A nanobody against bacterial 2-dehydro-3-deoxyphosphogluconate aldolase

The starting design is a nanobody that lies across a mostly helical surface of bacterial 2-dehydro-3-deoxyphosphogluconate aldolase, touching it chiefly through CDR2 and CDR3. Nothing here comes from measurement: every structure and outcome is computed.

Target: MKSIDRVFPTGLCGVIRTDDADAAFQACLAAIEGGIGTIEVTTTVPSWYEIVRGLIGTTLGKIPIGVGTVWDPGAVGDAKEAGADFIVTPVLLPEVADACRKEDVLCVLGALTPTEIYHARLAGANLVKIFPVGPVGGPDYIKSLLGPMGGVPLWASGGVEIEQIPAYLRLGVKAVGLTGALFPAEALARRDMEAVRERAARAADAAAAARGD

Starting design: EVQLVESGGGVVQPGGSLRLSCAASGFTFSDFPMYWYRQAAGIERELIASILTRGRGFYVDSVKGRFTISRDNSENTMYLQMNSLRAEDTGLYYCARPKSPSGYRGLPTDDDLGYWGQGTLVTVSS

Folding the sequences together gives this model.
């Protein structure tokens, strides 16, 4: 199992959700080209297994790839076989966490509230994905959580805009998940991979600025 | 007809440099990620580097820092600049293209790549 810092080397994760497998693959490569250091492929993407394998093969295993929207513990083994570095659930699912422990793969459980975060850690989550952060207050919400829950490794996702990336990273989250800000539905529909690449570059620059690079 | 033609191989002393070229034709070169493989005597081909469509390269650990992959999409050519060559770099070097532009069937095994060049020989010896 890779450490959190090796899985999220820049603190950014591109999360791809689409019903077009070829667009998903091309968009992930465009995001990587632009500087995104980690990709989550959701199980809602058709052929997600082959897409994960293809991304790992094309990047020679140098870009961490995870599988998200995992409801079923059986998918953990398939994801590990594809070469996935981490698993993400949409909600708190202890059975998926148990499968991740058995397969020795990094487990990210979805949560929103302090009680859910507490139970995600009890279930064995290595990282807790706070989702959706935007609608509940963005960086201010994360700051409030860290008061009583300092030391819990957090991932902020859902409604994150590129300009907010430095605020989240300076609070000490381990990852910021980018969905529509990186992969707009209209860009995917048009196969506008340059738009994705440019958004990835802006996101990478924002993350670098937060680190003082 | 898809064709890949490697060139630039030769004999060089340890510590020396070579630049390999892969001239591509018969397809839209700029749509495909591309790969360099090498094959030492008695060993299966091994992947050594890949390059994305806009030029970001990736390397296996044994060549990282010594080899640089690049591409010129206007000339339909991929390159491998090899510096600080070692005896273990001796082998036949191939360029390869995945079966499809999406690349997700082009995993780094011989079975996943559809198109190969003939190879160019690199010999590193005193």
């Amino acid at each position: 199992m890779k450490s959190i810092d090796r899985v999220f080397p820049t603190g950014l994760c591109g999360v791809i959700r689409t019903d077009d497998a070829d667009a998903a693959f091309q968009a992930c490569l465009a995001a990587i080209e632009g500087g995104i250091g980690t990709i989550e492929v959701t199980t809602t993407v058709p052929s997600w297994y082959e897409i994960v394998r293809g991304l790992i093969g094309t990047t020679l295993g140098k870009i961490p790839i995870g599988v998200g929207t995992v409801w079923d513990p059986g998918a953990v083994g398939d994801a590990k076989e594809a070469g996935a570095d981490f698993i993400v659930t949409p909600v708190l699912l202890p059975e998926v966490a148990d499968a991740c422990r058995k397969e020795d793969v990094l487990c990210v459980l979805g949560a929103l509230t302090p009680t859910e975060i507490y139970h995600a850690r009890l279930a064995g989550a290595n990282l807790v994905k706070i989702f959706p952060v935007g609608p509940v207050g963005g960086p201010d919400y994360i700051k409030s959580l860290l008061g009583p829950m300092g030391g819990v490794p957090l991932w902020a996702s859902g409604g994150v805009e590129i300009e907010q990336i430095p605020a989240y990273l300076r609070l000490g989250v381990k990852a910021v998940g980018l969905t529509g800000a990186l992969f707009p539905a209209e860009a995917l529909a048009r196969r506008d991979m340059e738009a994705v690449r440019e958004r990835a570059a802006r996101a990478a620059d924002a993350a670098a600025a937060a680190r003082g690079d | 007809e898809v064709q890949l033609v490697e060139s630039g191989g030769g004999v060089v002393q340890p510590g020396g440099s070579l630049r390999l070229s892969c001239a591509a034709s018969g397809f839209t070169f700029s749509d495909f990620p591309m790969y360099w493989y090498r094959q030492a005597a008695g060993i299966e081909r091994e992947l050594i580097a890949s390059i994305l469509t806009r030029g970001r390269g990736f390397y296996v650990d044994s060549v990282k820092g010594r080899f640089t992959i690049s591409r010129d999409n206007s000339e339909n050519t991929m390159y491998l600049q090899m510096n600080s060559l070692r005896a273990e770099d001796t082998g036949l070097y191939y360029c390869a293209r995945p079966k499809s532009p999406s690349g997700y069937r082009g995993l780094p095994t011989d079975d996943d790549l559809g198109y190969w060049g003939q190879g160019t020989l690199v010999t590193v010896s005193s």

Numbering is sequential along each chain, not by an antibody scheme, and residues are the nanobody's unless marked as the target's. CDR2 gathers around target E33, with R54 forming a salt bridge to target E194. In CDR1, P33 and Y35 meet target T58, while Y104 in CDR3 rests against target F25 and I51.

The first variant combines Y35N, R54T, Y59M and Y104T, and computed binding goes down sharply. No reliable pose emerges. Two interface rings and the salt-bridging arginine disappear together, so the loss cannot be assigned to one edit.

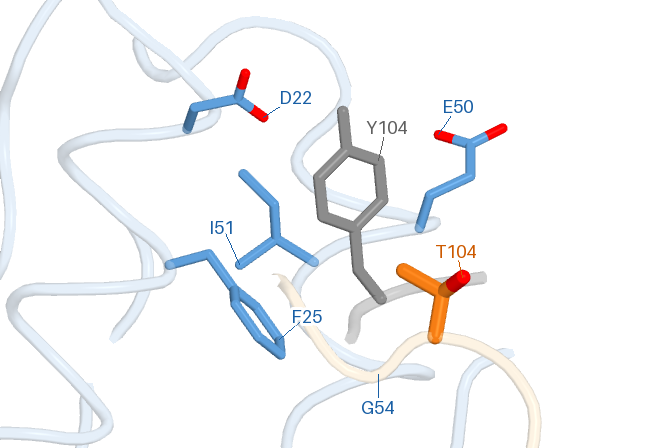
Y104T on the earlier pose near target F25 and I51, with the old side chain gray, the new orange and target residues blue. In every panel, a dashed line is a polar contact in that particular model; the text counts only contacts that most of the models share.

Y35S, R54Y, G55Q and Y104N together bring a large predicted loss, leaving the nanobody's placement uncertain. Small polar groups replace the same two rings, and glutamine may also constrain the backbone where G55 hydrogen-bonds to target E33.

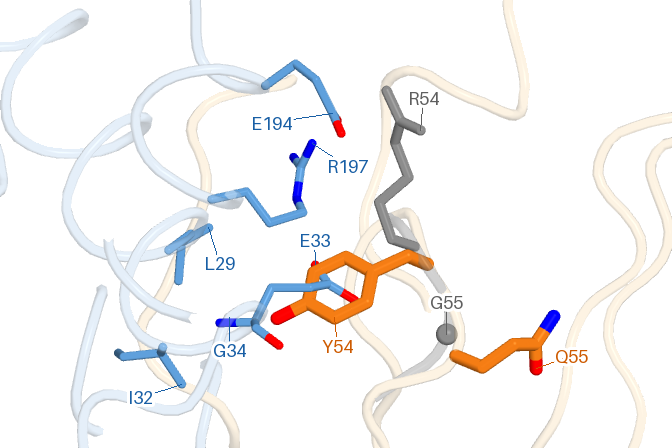
R54Y and G55Q on the earlier pose, near target E33, E194 and R197.

S50D, in CDR2, is predicted to destabilize the complex severely. Serine hydrogen-bonds to the backbone of target T58 beside target L60. Aspartate yields no dependable pose, perhaps because its charge is poorly accommodated between backbone and hydrocarbon.

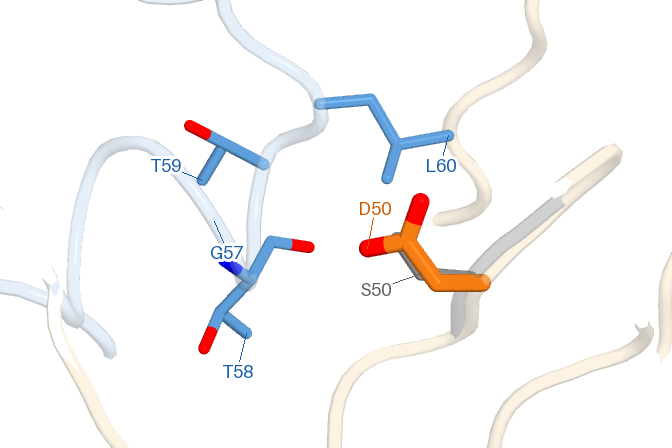
S50D on the earlier pose, near target T58 and L60.

G114A, in CDR3, is predicted to boost binding greatly and is carried forward. Neither residue keeps a steady hold on the target, so alanine may act by restricting the loop's flexibility. Elsewhere, the T53 backbone gains a hydrogen bond to target E33 and Y104 reaches target S47, while S50 and P108 lose some packing.

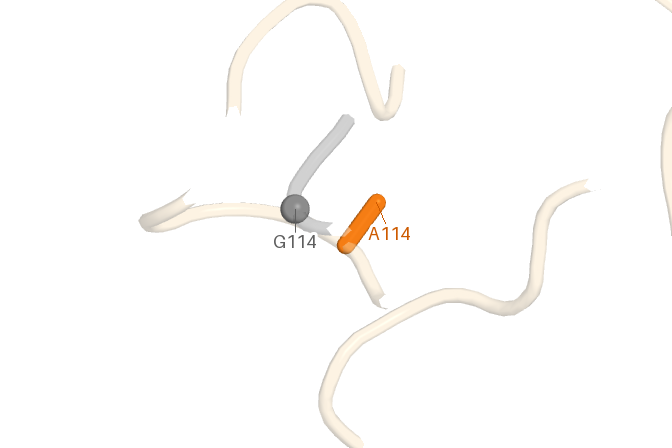
G114A, with no target residue close enough to draw.

With R54F, computed binding goes down relative to the best design so far. Phenylalanine keeps the backbone hydrogen bond to target E33 and lies against target E194 and R197, but cannot form the salt bridge. That pairing seems to outweigh any repulsion between R54 and target R197.

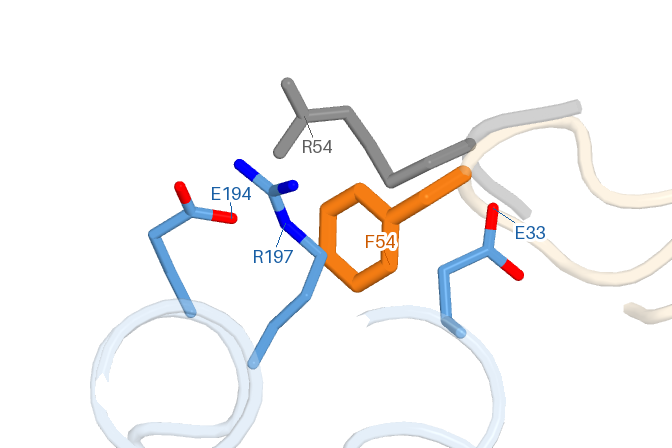
R54F beside target E33, E194 and R197.

Combining Y35H, S50V, R54K and Y104K is expected to reduce affinity greatly, and no convincing pose remains. Position 54 keeps its charge, but valine lacks serine's hydrogen-bonding hydroxyl, and K104 offers a charged chain where a ring covered target F25 and I51. Any of the edits could contribute.

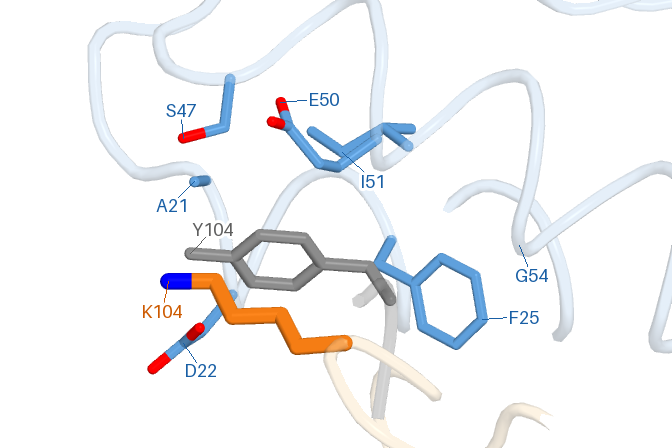
Y104K on the earlier pose, near target F25, E50 and I51.

L107V, in CDR3, gives a predicted gain and joins G114A in the best design so far. Both side chains rest on target G57, so the local contacts do not explain the difference. Farther away, T53 acquires a hydrogen bond to target R197.

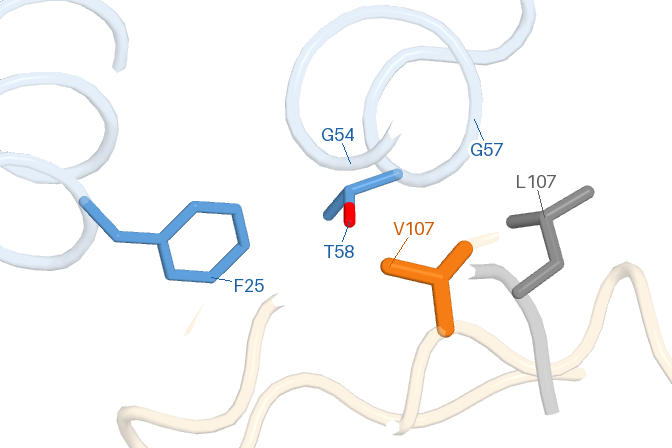
L107V beside target G57 and T58.

R105H leaves computed binding essentially unchanged and is not kept. Arginine only grazes target S47 and histidine makes no lasting contact, suggesting that this CDR3 side chain contributes little.

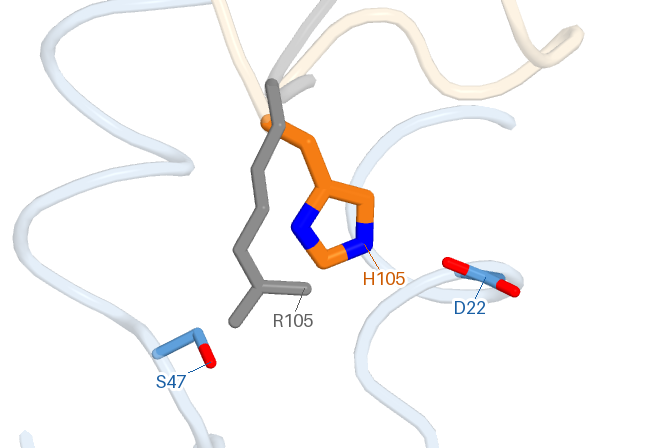
R105H near target D22 and S47.

L52K, in CDR2, is predicted to diminish binding drastically. Leucine lies against target E33, and although lysine might seem a natural partner for glutamate, the variant has no trustworthy pose. The site may need compact nonpolar packing more than an opposite charge.

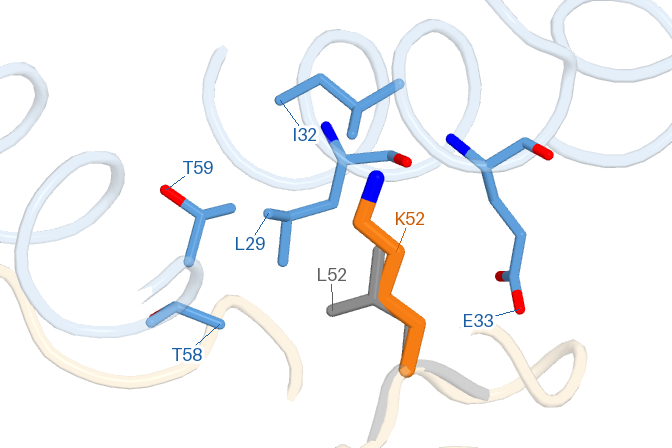
L52K on the earlier pose, near target L29, I32 and E33.

S102Y makes no appreciable difference to predicted affinity and is set aside. Tyrosine touches target D22 and Q26 just as serine does, so the larger CDR3 side chain finds no new partner. The hydrogen bond from T53 to target R197 disappears without evident cost.

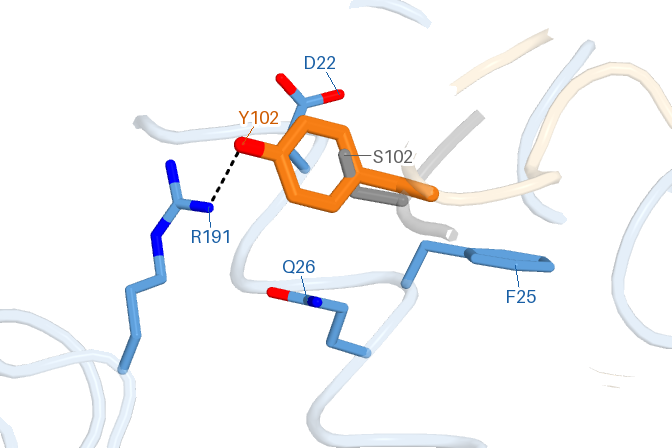
S102Y beside target D22, F25 and Q26.

A large predicted loss follows from L52W, R56Y, Y59F and Y104I together. The pose is unresolved, leaving the cause open. Added bulk around target E33 and removal of the ring beside target F25 are both plausible contributors.

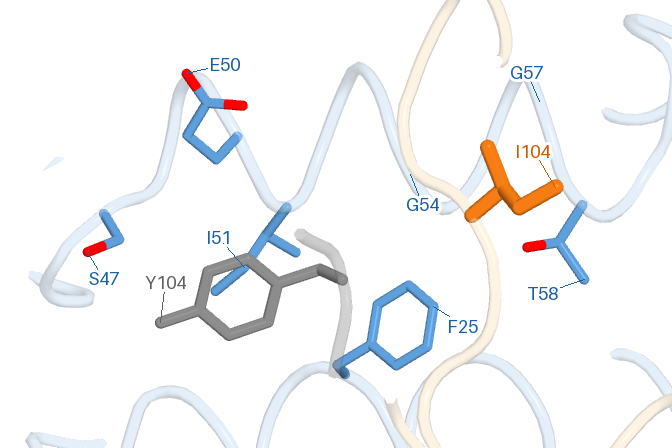
Y104I on the earlier pose, near target F25 and I51.

F58L, in CDR2, is expected to reduce affinity. Phenylalanine spans target T59, L60, K62 and I63, whereas leucine misses target L60. Both are hydrophobic, so the breadth of the ring probably matters.

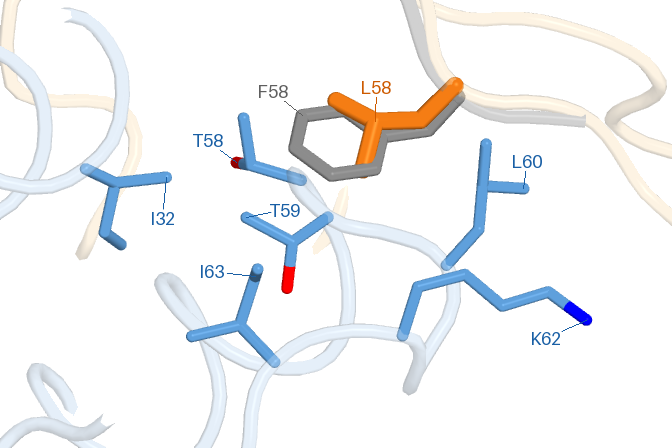
F58L among target T59, L60, K62 and I63.

Computed binding goes down steeply with R54S. Serine hydrogen-bonds to target D22, away from arginine's former partners. The salt bridge is gone, as are the backbone hydrogen bonds from positions 54 to 56 to target E33, suggesting that arginine helps seat this stretch of CDR2.

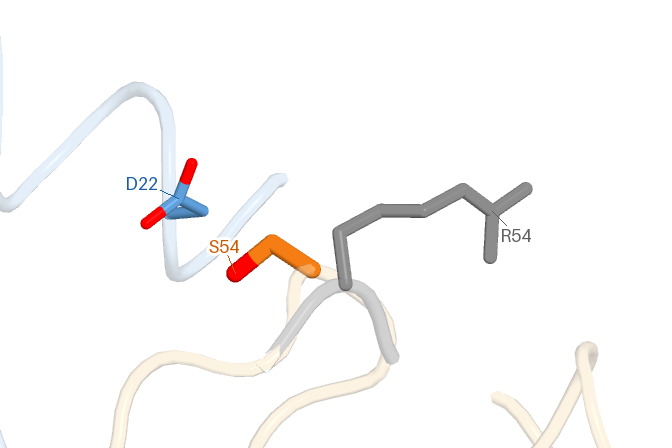
R54S beside target D22, with the old binder laid onto the new pose.

L52Y is predicted to destabilize the complex greatly. The nanobody adopts a different pose, in which tyrosine hydrogen-bonds to target W48 and lies near target D72 and A75. The ring may be too large for leucine's place beside target E33, and the new contacts apparently fail to compensate.

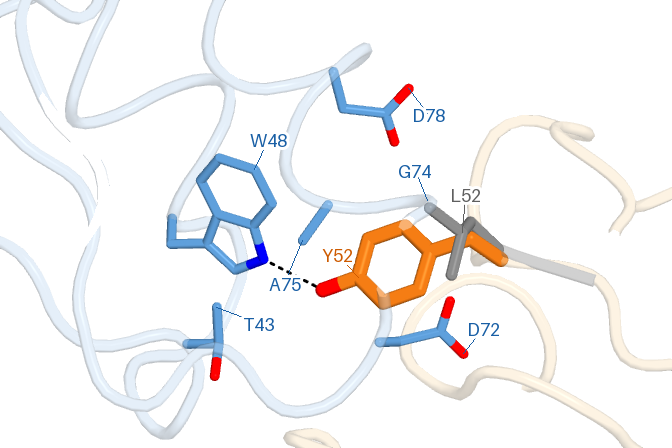
L52Y near target W48, D72 and A75, with the old binder laid onto the new pose.

Together, P33L, R56K, G103S and R105D are expected to enhance affinity, and all are carried forward. L33 settles against target T58, which proline by now scarcely reaches, while Y35 loses its contacts there. K56 retains the backbone hydrogen bond to target E33 and exchanges a hydrogen bond to target I32 for packing. S103 only brushes target F25, and D105 has no steady partner. The leucine contact could explain the gain, but no variant isolates it.

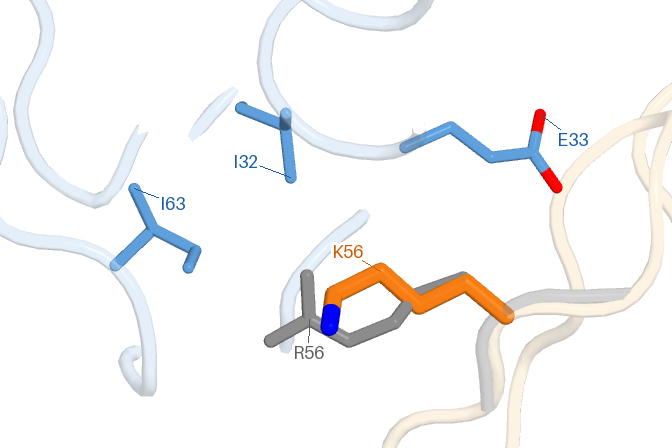
R56K beside target I32, E33 and I63.

The variant with P101S, S103L, Y104N and V107A shows a predicted loss. L103 picks up target I51, but N104 only skims the patch that tyrosine covered, and A107 hardly reaches target G57. The added contact probably cannot make up for the thinner CDR3 packing.

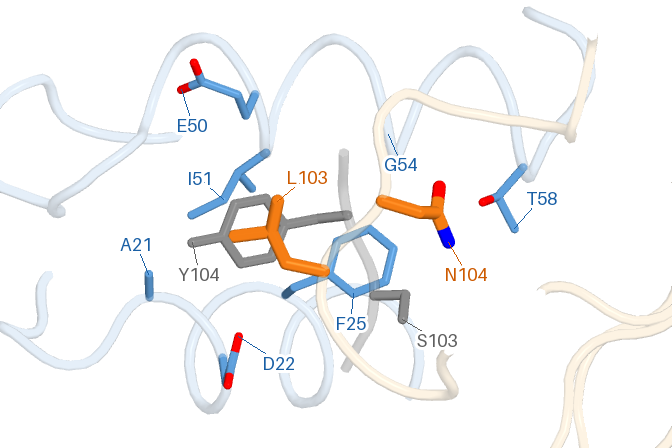
Y104N and S103L near target F25, E50 and I51.

L33N, R54N, K56L and Y104F are jointly predicted to diminish binding. Phenylalanine preserves tyrosine's packing, which hints that the cost lies elsewhere. N33 makes only glancing contact with target T58, N54 cannot form the salt bridge, and the backbone hydrogen bonds from positions 54 to 56 to target E33 give way to other bonds.

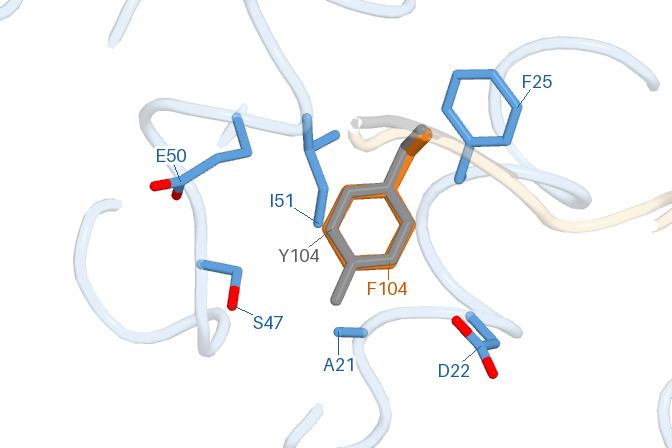
Y104F among target A21, F25, E50 and I51.

The reversal V107L leaves computed binding about level, so valine stays. Leucine sits more loosely on target G57, while Y35 regains its hydrogen bond to target T58. Valine's earlier advantage appears to depend on the surrounding sequence.

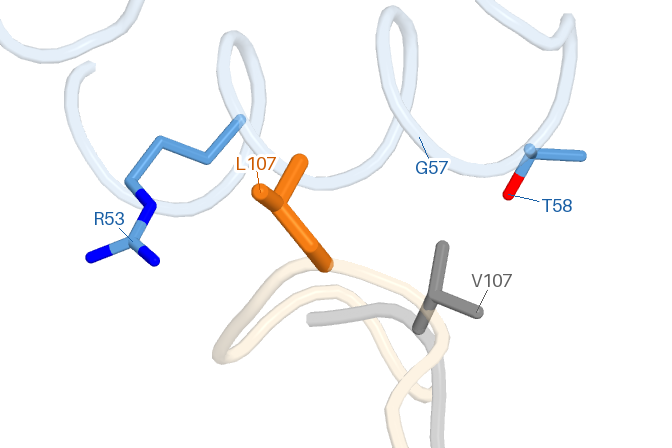
V107L near target R53, G57 and T58.

The best design overall carries P33L, R56K, G103S, R105D, L107V and G114A. Its interface is modelled with confidence, and its predicted gain over the start is large.

Final design: EVQLVESGGGVVQPGGSLRLSCAASGFTFSDFLMYWYRQAAGIERELIASILTRGKGFYVDSVKGRFTISRDNSENTMYLQMNSLRAEDTGLYYCARPKSPSSYDGVPTDDDLAYWGQGTLVTVSS

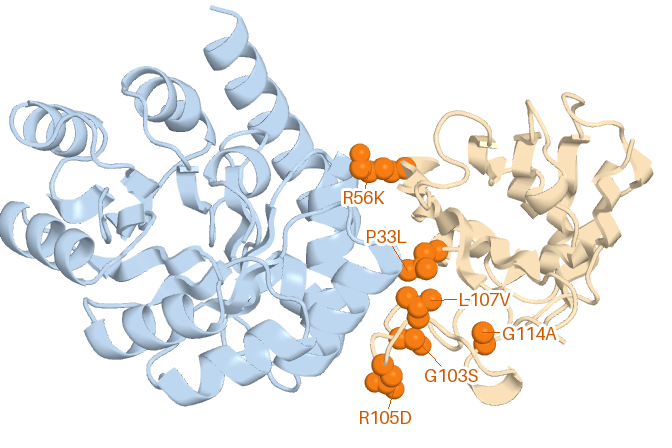
The final complex, with the target pale blue, the binder pale orange and side chains that differ from the start as orange spheres.

Against this target, the predictions favor a CDR2 fitted closely around target E33, with leucine at 52, backbone hydrogen bonds from 54 to 56, and arginine at 54 reaching target E194. Along target T58 to I63, they favor a small hydroxyl side chain at 50 and a broad aromatic one at 58. Framework residues L47 and D61 add packing on target L60 and a salt bridge to target K62, though neither is varied.

In CDR3, the predictions point to an aromatic ring at 104 over target F25 and I51, although this evidence, like that for leucine at 33 in CDR1, comes only from combined edits. Alanine at 114 is strongly favored despite lying outside the interface, while 102, 105 and 107 allow some latitude. The changes to avoid are a negative charge at 50, lysine or a bulky ring at 52, loss of arginine at 54, and a smaller side chain at 58 or, probably, 104.